Client: The target is a DUF1652 domain-containing protein from Pseudomonas, possibly just one domain of it: MISPLELCQIIESAFLPTRCVCKIDGDGRMTVNLYPSQKGHASFFVDGIRVDTLSSSRVIANLVSELRLEFSKKGLPNHSMR

My starting nanobody, numbered sequentially rather than by an antibody scheme, is: QVQLVESGGGLVQAGGSLRLSCAASGSTISYDELGWYRQAPGKQRELVATIDPDGDTNYADSVKGRFTISRDNAKNTVYLQMNSLKPEDTAVYYCRHHKRLRFGYVEYWGQGTQVTVSS

Computed backbone of the complex, before any changes:
């Protein structure tokens, strides 16, 4: 069983060097913010991720892949994704 | 890439009407909650109206009965019909898409369109 802290660390690490802040609330819902390096505007924000569906490393990898794809659709820098 | 482009803003006299449009490209809107928000100078951005994928709408009290949000999924566009406009409706209007993903929701914002209501 992965802890909320470990899960957030995995998500945040997947986007380095882009600053990523991952939080899980008391209801088991996750938010993910990506901050391109500029003035901290135009952040990428995803909410409503159900942590109870993140039951394996494969599902977590699929989440990261979907977030990376959606991030690329915003026209923001797609660091180290190739 | 996903882009949201607002149009239809401008200068109008009090009592007049405007229709705002927000056209999306790079993504279909069919499963999204769509909304209009506004920000007057020196004030916080505020909700004006939302419409969910099922067509259920919600309005700020200040615009009920005067504004109507609608969606046309075939044209990938959300609209805001603004009637009986007042000077306090002056603001930059932004469309917001709360797009459903497999694992959650992502938000997209337009760049905004200015609405100015003169007395």
């Amino acid at each position: 069983m992965i802890s909320p802290l470990e899960l957030c660390q995995i998500i945040e690490s997947a986007f380095l060097p882009t600053r990523c802040v991952c939080k899980i609330d008391g209801d088991g819902r996750m938010t993910v913010n990506l901050y391109p390096s500029q003035k901290g505007h135009a952040s990428f924000f995803v909410d409503g991720i159900r942590v109870d569906t993140l039951s394996s490393s494969r599902v977590i990898a699929n989440l990261v892949s979907e977030l990376r794809l959606e991030f690329s659709k915003k026209g923001l820098p797609n660091h180290s994704m190739r | 890439q996903v882009q949201l482009v607002e149009s239809g803003g401008g200068l109008v006299q009090a009592g007049g009407s405007l229709r705002l449009s927000c056209a999306a490209s790079g993504s279909t809107i069919s499963y999204d909650e769509l909304g209009w928000y506004r920000q007057a100078p020196g004030k916080q951005r505020e909700l004006v109206a939302t419409i969910d994928p099922d067509g259920d709408t919600n309005y700020a009290d200040s615009v009920k009965g005067r504004f109507t949000i609608s969606r046309d999924n075939a044209k990938n566009t959300v609209y805001l019909q603004m009637n009986s406009l007042k000077p306090e409706d002056t603001a930059v209007y932004y469309c917001r898409h709360h797009k459903r993903l497999r694992f959650g929701y992502v938000e997209y914002w337009g760049q905004g369109t200015q609405v100015t209501v003169s007395s």

How does it sit?

Consultant: It leans mainly on CDR3. Binder Y105 and E107 pair backbone to backbone with target strand residues D47 and F45, while binder L101, F103 and Y108 meet the helix bearing L63, E66 and E70. The nanobody's framework residues Q1 and V2 rest against target K73. All structures and binding effects here come from computer models, not measurements.

Client: How does the L101F/R102I/F103L variant compare with that design?

Consultant: Binder L101 lies against target E70, R102 grazes N62 and E66, and F103 nestles among I49, L63 and E66. Predicted binding falls far short of the original. No reliable pose emerges, so the three substitutions cannot be judged separately.

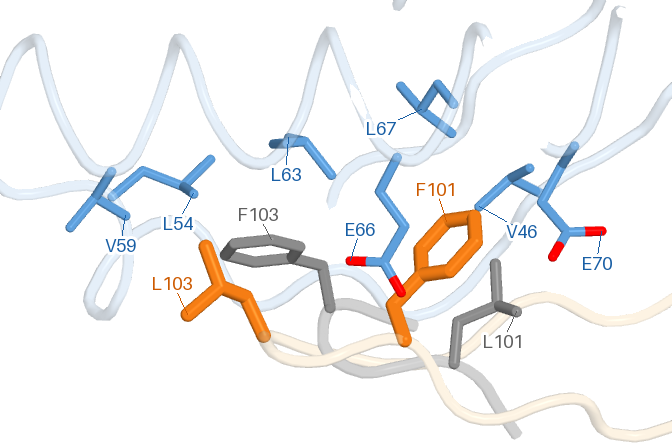
Binder F103L and L101F near target L63, E66 and E70, with old side chains gray, new ones orange and target residues blue. Here and below, any dashes link polar atoms that lie close in one sampled model; the description keeps to bonds found in a majority of the models.

Client: Is F103V/V106F worth it?

Consultant: Besides F103, this changes binder V106, which contacts target F44, V46 and E70. Probably not: predicted binding drops steeply, with no convincing placement. Valine may underfill the site at 103, or phenylalanine may crowd the strand at 106.

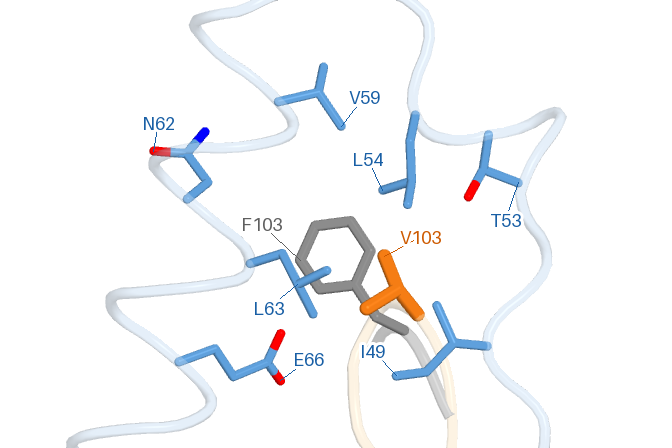
Binder F103V with target I49, L63 and E66.

Client: Before I order H98R/L101R/F103M, does it hurt binding?

Consultant: Binder H98 hydrogen-bonds to target D47, while L101 and F103 lie along the helix. Yes, predicted binding suffers. The nanobody docks differently: R98 has no lasting contact, R101 reaches target E70 and K73, and M103 touches E66 and L67. Losing the original hydrophobic fit may explain the move.

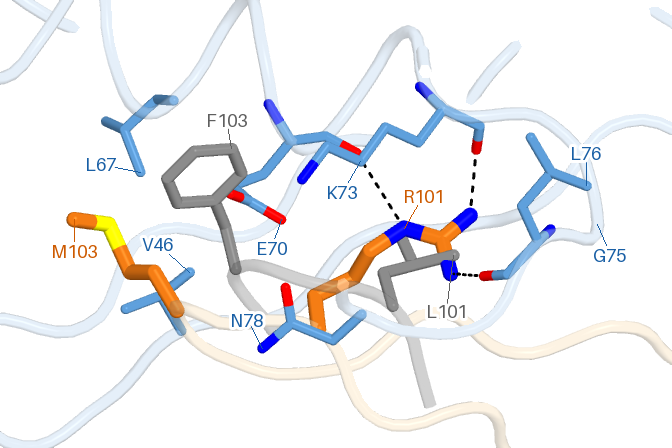
Binder F103M and L101R near target L67, E70 and K73, with the old binder laid onto the new pose.

Client: Weaker or stronger with R102L/G104R?

Consultant: Binder R102 only brushes the helix, and G104 skims target D47, G48 and I49. Much weaker, by prediction, and without a dependable pose. Arginine may be too bulky where glycine passes the strand, though it is not tested alone.

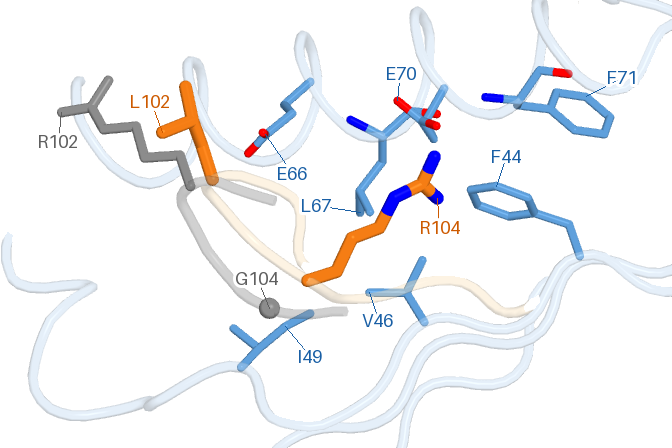
Binder G104R and R102L near target V46, I49 and E66, laid onto the earlier design's pose.

Client: What would you expect from L101M/R102I/F103L?

Consultant: These again replace the binder residues facing target E70, N62 and L63. I expect much weaker binding, and the model settles on no pose. Methionine at 101 fares like phenylalanine, which casts suspicion on the shared R102I/F103L pair.

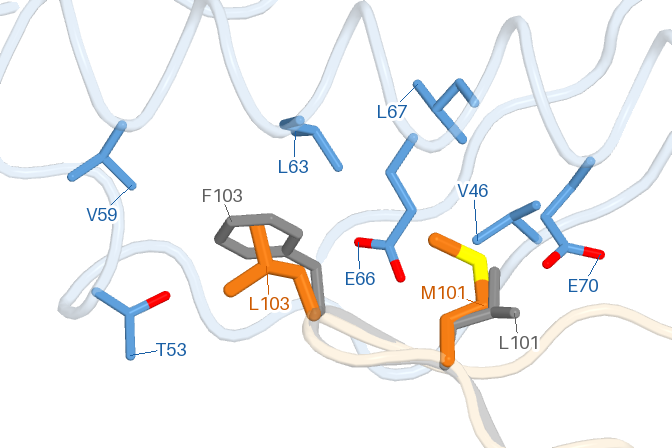
Binder F103L and L101M with target L63, E66 and E70.

Client: How does L101R/F103Y measure up?

Consultant: Binder L101 rests on target E70, and F103 reaches I49 and L63. The variant is predicted to trail far behind, with uncertain docking. An opposite charge for E70 is evidently not enough here, and tyrosine's hydroxyl may sit poorly among hydrophobic neighbors.

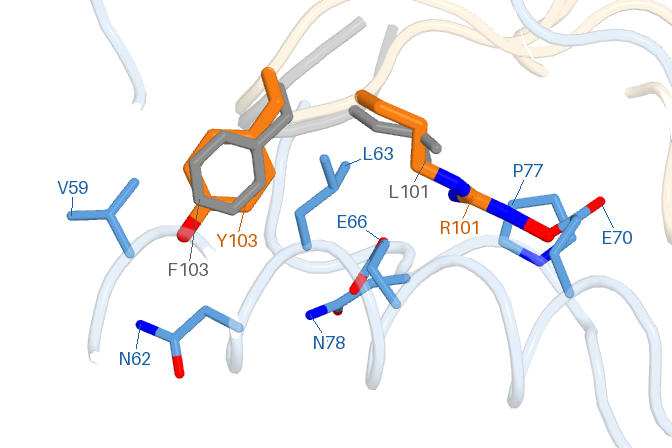
Binder F103Y and L101R near target L63, E66 and E70.

Client: And L101P/F103N, any use?

Consultant: The same two hydrophobic contacts with the target helix are replaced. Probably not: a large loss is predicted, and no trustworthy pose. Proline restricts the backbone, and asparagine offers little to target L63, so either could contribute.

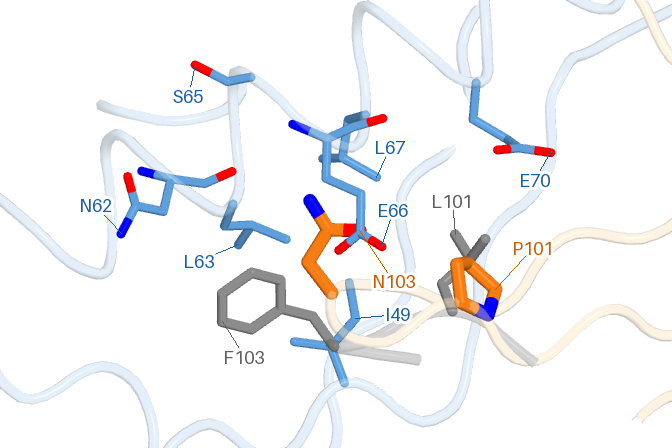
Binder F103N and L101P near target L63, E66 and E70, laid onto the earlier design's pose.

Client: Would H98R/V106A harm binding?

Consultant: Binder H98 hydrogen-bonds to target D47, and V106 sits against F44, V46 and E70. No, it is predicted to help. R98 forms a salt bridge with D47, and A106 keeps only the E70 contact. Binder K99 gains a salt bridge to E70, although it also nears the like-charged target K73. The smaller alanine may let the loop settle where these charges pair; R98 made no such bridge in the earlier, differently docked variant. This becomes the parent sequence, the one that further substitutions build on.

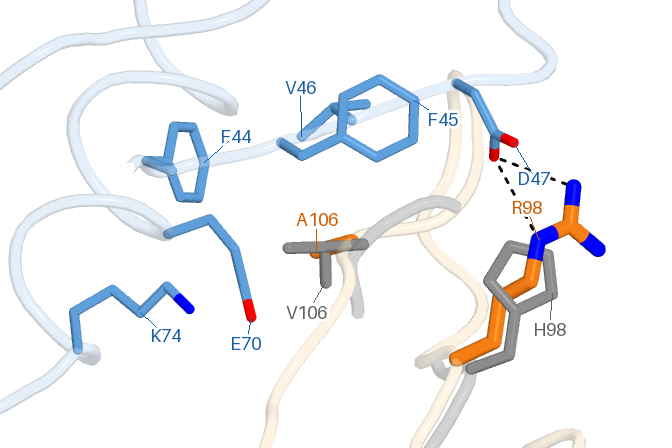
Binder V106A and H98R with target F44, V46, D47 and E70.

Client: R102L/Y105F/E107M on that parent: weaker or stronger?

Consultant: The backbone of binder R102 now bonds to target E66. Y105 pairs with the D47 backbone, and E107 pairs with and leans on F45, also bonding to K74. Stronger, the prediction says. The E66, D47 and F45 bonds survive, the K74 bond goes, and binder A106 shifts from E70 to F44. Backbone bonds can tolerate new side chains, and shedding a glutamate may help on this acidic surface, but no substitution is isolated. All three enter the parent sequence.

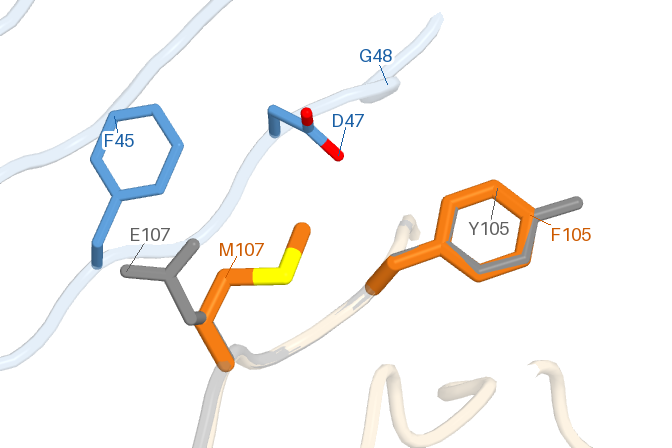
Binder E107M and Y105F beside target F45, D47 and G48.

Client: What should F105Y/Y108R do, if anything?

Consultant: Binder F105 pairs with target D47. Y108 hydrogen-bonds to both the side chain and backbone of E70 and lies against K74. Expect much weaker binding. The pose shifts: Y105 keeps its bond, but R108 touches F44 and holds E70 only by the backbone. The binder's R98 salt bridge and V2 backbone bond also vanish. Since earlier designs accommodate Y105, Y108R is the likelier cause.

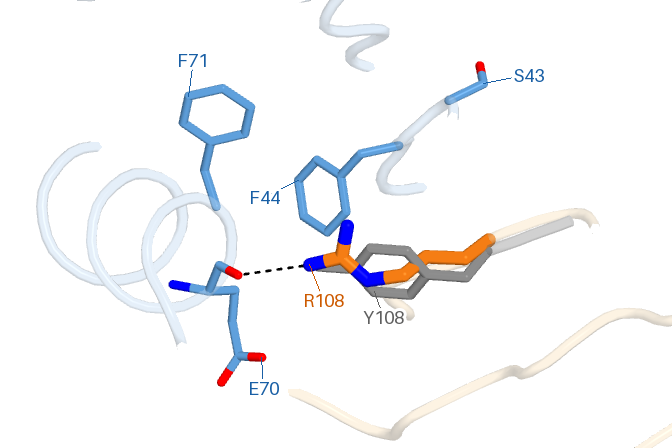
Binder Y108R near target F44 and E70, with the old binder laid onto the new pose.

Client: Where does F103V/F105A stand against the parent sequence?

Consultant: Binder F103 now spans target L54, V59, N62, L63 and E66, while F105 pairs with the strand. Far below it in predicted affinity, with no clear pose. Removing both rings may leave too little surface to seat the loop.

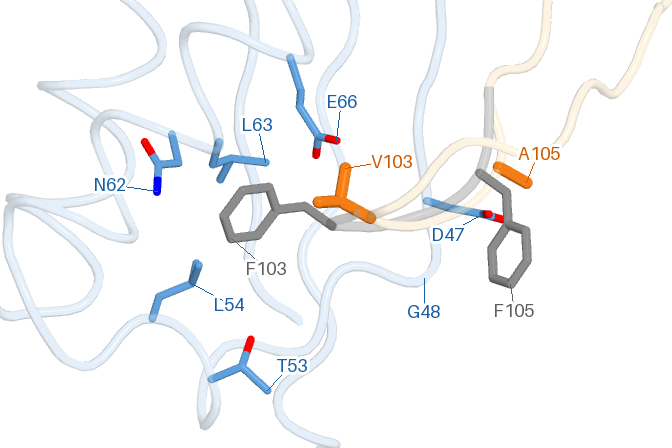
Binder F103V and F105A near target D47, L54 and L63.

Client: Is L102P/F103L/G104S worthwhile?

Consultant: Binder L102 and F103 both bond to target E66 through their backbones, F103 covers the patch around L63, and G104 skirts the strand. Not for binding; little change is expected. P102 touches E66 without the hydrogen bond, and L103 keeps its bond but loses L54 and V59. S104 adds hydrogen bonds to E66 and contact with I49. Elsewhere, binder F105 gains G48 and M107 bonds to K74, while L101 leaves V46. Gains plausibly offset losses, so leucine can serve at 103 in this company. The parent sequence stays.

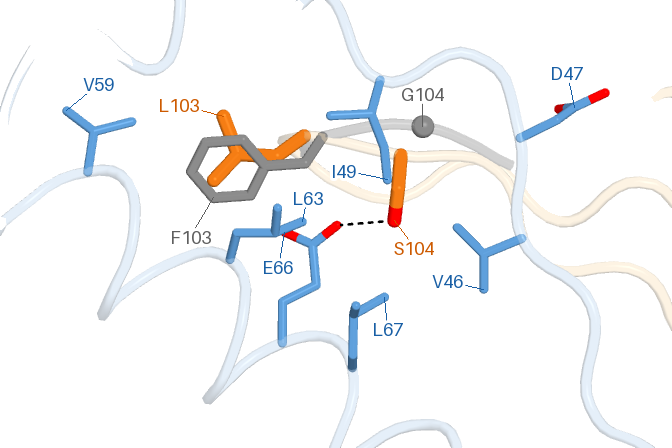
Binder F103L and G104S with target I49, L63 and E66.

Client: Does F103I/F105Y/Y108R cost me binding?

Consultant: It alters the binder's contacts at target L63, D47 and E70, respectively. Yes, heavily, according to the prediction, and no firm pose remains. F105Y/Y108R already fares badly, so this says little about isoleucine.

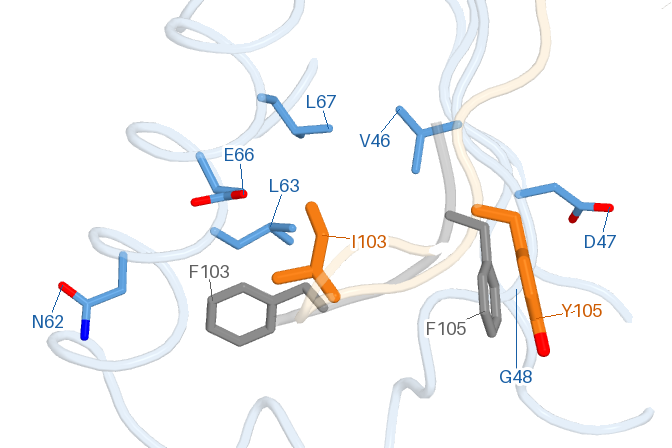
Binder F103I and F105Y near target D47, L63 and E66.

Client: Stronger or weaker with L101N/F105Y/A106K?

Consultant: Binder L101 touches target V46, E66 and E70, F105 pairs with D47, and A106 meets F44. Predicted to be far weaker, with its placement unresolved. A polar residue by V46 or a long, charged one by F44 could spoil the fit.

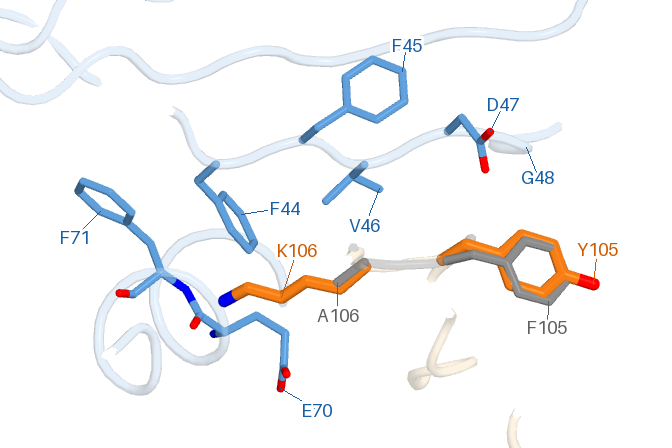
Binder A106K and F105Y near target F44, V46 and D47, laid onto the earlier design's pose.

Client: What do you anticipate for R98N/L101V/L102A?

Consultant: Binder R98 forms the salt bridge to target D47, L101 spans strand and helix, and L102 bonds to E66. Probably a severe weakening, and the model finds no credible pose. Asparagine cannot supply arginine's charge, and valine has less reach than leucine; both may matter.

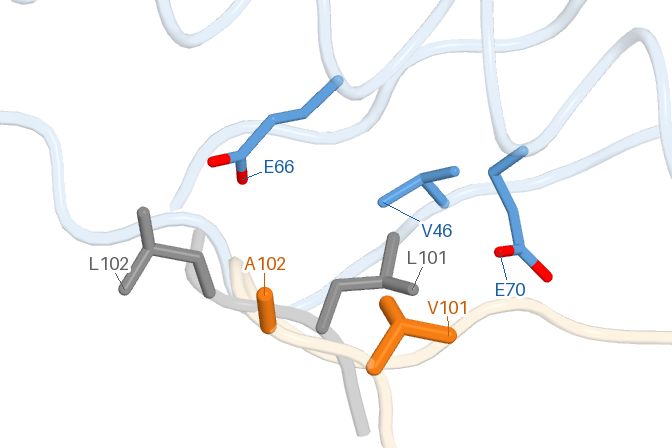
Binder L101V and L102A with target V46, E66 and E70.

Client: How does L101S/L102F/F103W compare?

Consultant: All three binder residues contact target E66, with L101 also on V46 and F103 on L63. Computed binding lands well below the parent sequence, without a settled pose. Serine gives up hydrophobic surface, and tryptophan may not fit, but neither is tested alone.

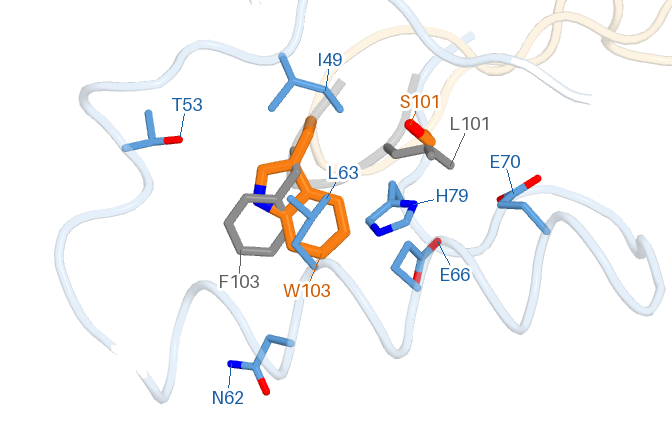
Binder F103W and L101S near target L63, E66 and E70.

Client: Is T28S/Y31G/M107S worth making?

Consultant: Binder T28 and Y31, in CDR1, have no persistent target contact, while M107 pairs with and rests on target F45. Probably, yes: a gain is predicted. S28 and G31 remain off the interface, and S107 keeps only the backbone bond. Binder R96 gains a salt bridge to D47, and F105 now leans on D47 too. Smaller side chains may let CDR3 readjust, though the contacts do not reveal which matters. This is the new parent sequence.

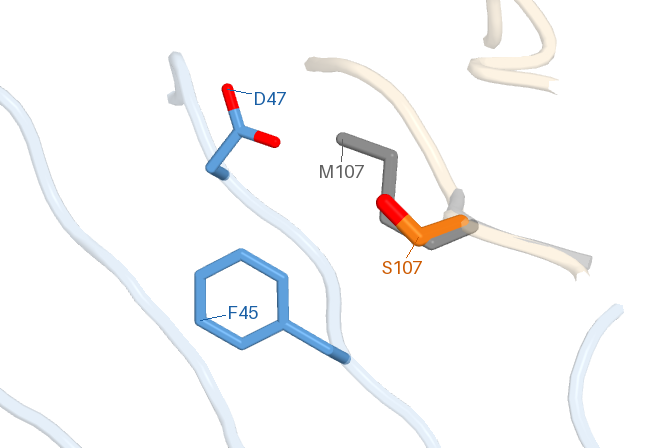
Binder M107S beside target F45 and D47.

Client: Before ordering L101V/F103L/A106L, should I expect damage?

Consultant: Binder L101 meets target V46, F103 covers L54, V59 and L63, and A106 adjoins F44. Yes, predicted binding declines sharply, and docking is uncertain. All three stay hydrophobic, which suggests that shape matters as well.

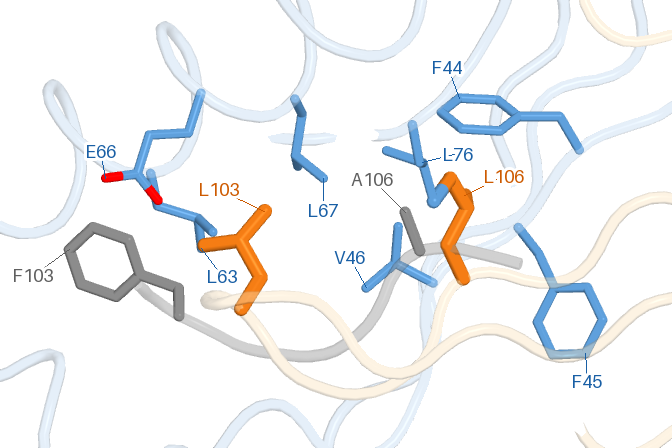
Binder F103L and A106L with target F44, V46 and L63.

Client: Weaker or stronger for L102Q/F103I/Y108L?

Consultant: Binder L102 bonds to target E66, F103 occupies the hydrophobic patch, and Y108 hydrogen-bonds to E70. Far weaker in the model, which offers no reliable pose. Losing both rings, along with tyrosine's hydroxyl, may loosen the hold on the helix.

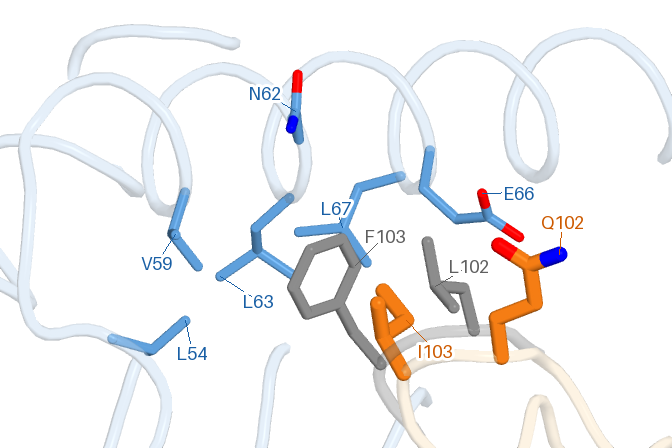
Binder F103I and L102Q near target L54, L63 and E66.

Client: Which design comes out best overall?

Consultant: The one carrying T28S/Y31G/H98R/R102L/Y105F/V106A/E107S, with a confidently modelled interface and far better predicted binding than the start: QVQLVESGGGLVQAGGSLRLSCAASGSSISGDELGWYRQAPGKQRELVATIDPDGDTNYADSVKGRFTISRDNAKNTVYLQMNSLKPEDTAVYYCRHRKRLLFGFASYWGQGTQVTVSS

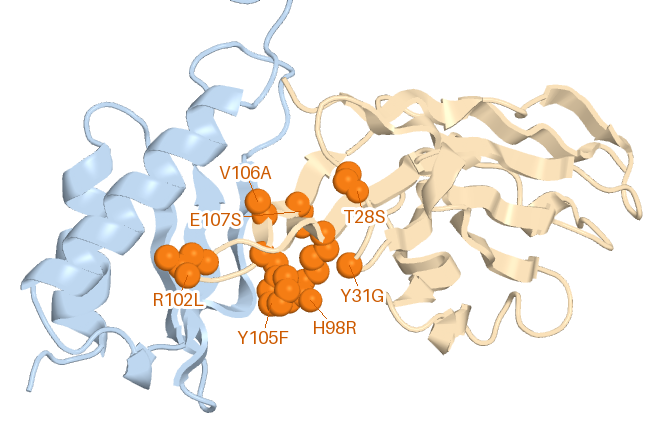
The final complex, with the target pale blue, the binder pale orange and side chains differing from the start as orange spheres.

Client: So what does this target want from a binder?

Consultant: The predictions favor a CDR3 that pairs with the target strand while covering the neighboring helix. Binder positions 105 and 107 supply backbone bonds to target D47 and F45, and 102 and 103 to E66. Side chains can vary at 102 and 107, with leucine and serine in the best design, and 105 accepts phenylalanine or tyrosine. Positive charges suit the acidic residues: binder R96 and R98 for target D47, and K99 for E70.

Shape appears important elsewhere. The models favor leucine at binder 101 against target V46, phenylalanine at 103 over L54, V59 and L63, and tyrosine at 108 bonding to E70. They also favor small residues: glycine or serine at 104, and alanine at 106 beside F44.

They argue against bulk at 104 or 106 and against replacing L101 or Y108. No variant replacing F103 improves predicted binding, and only one holds level. Because the substitutions come in groups, these preferences remain inferences.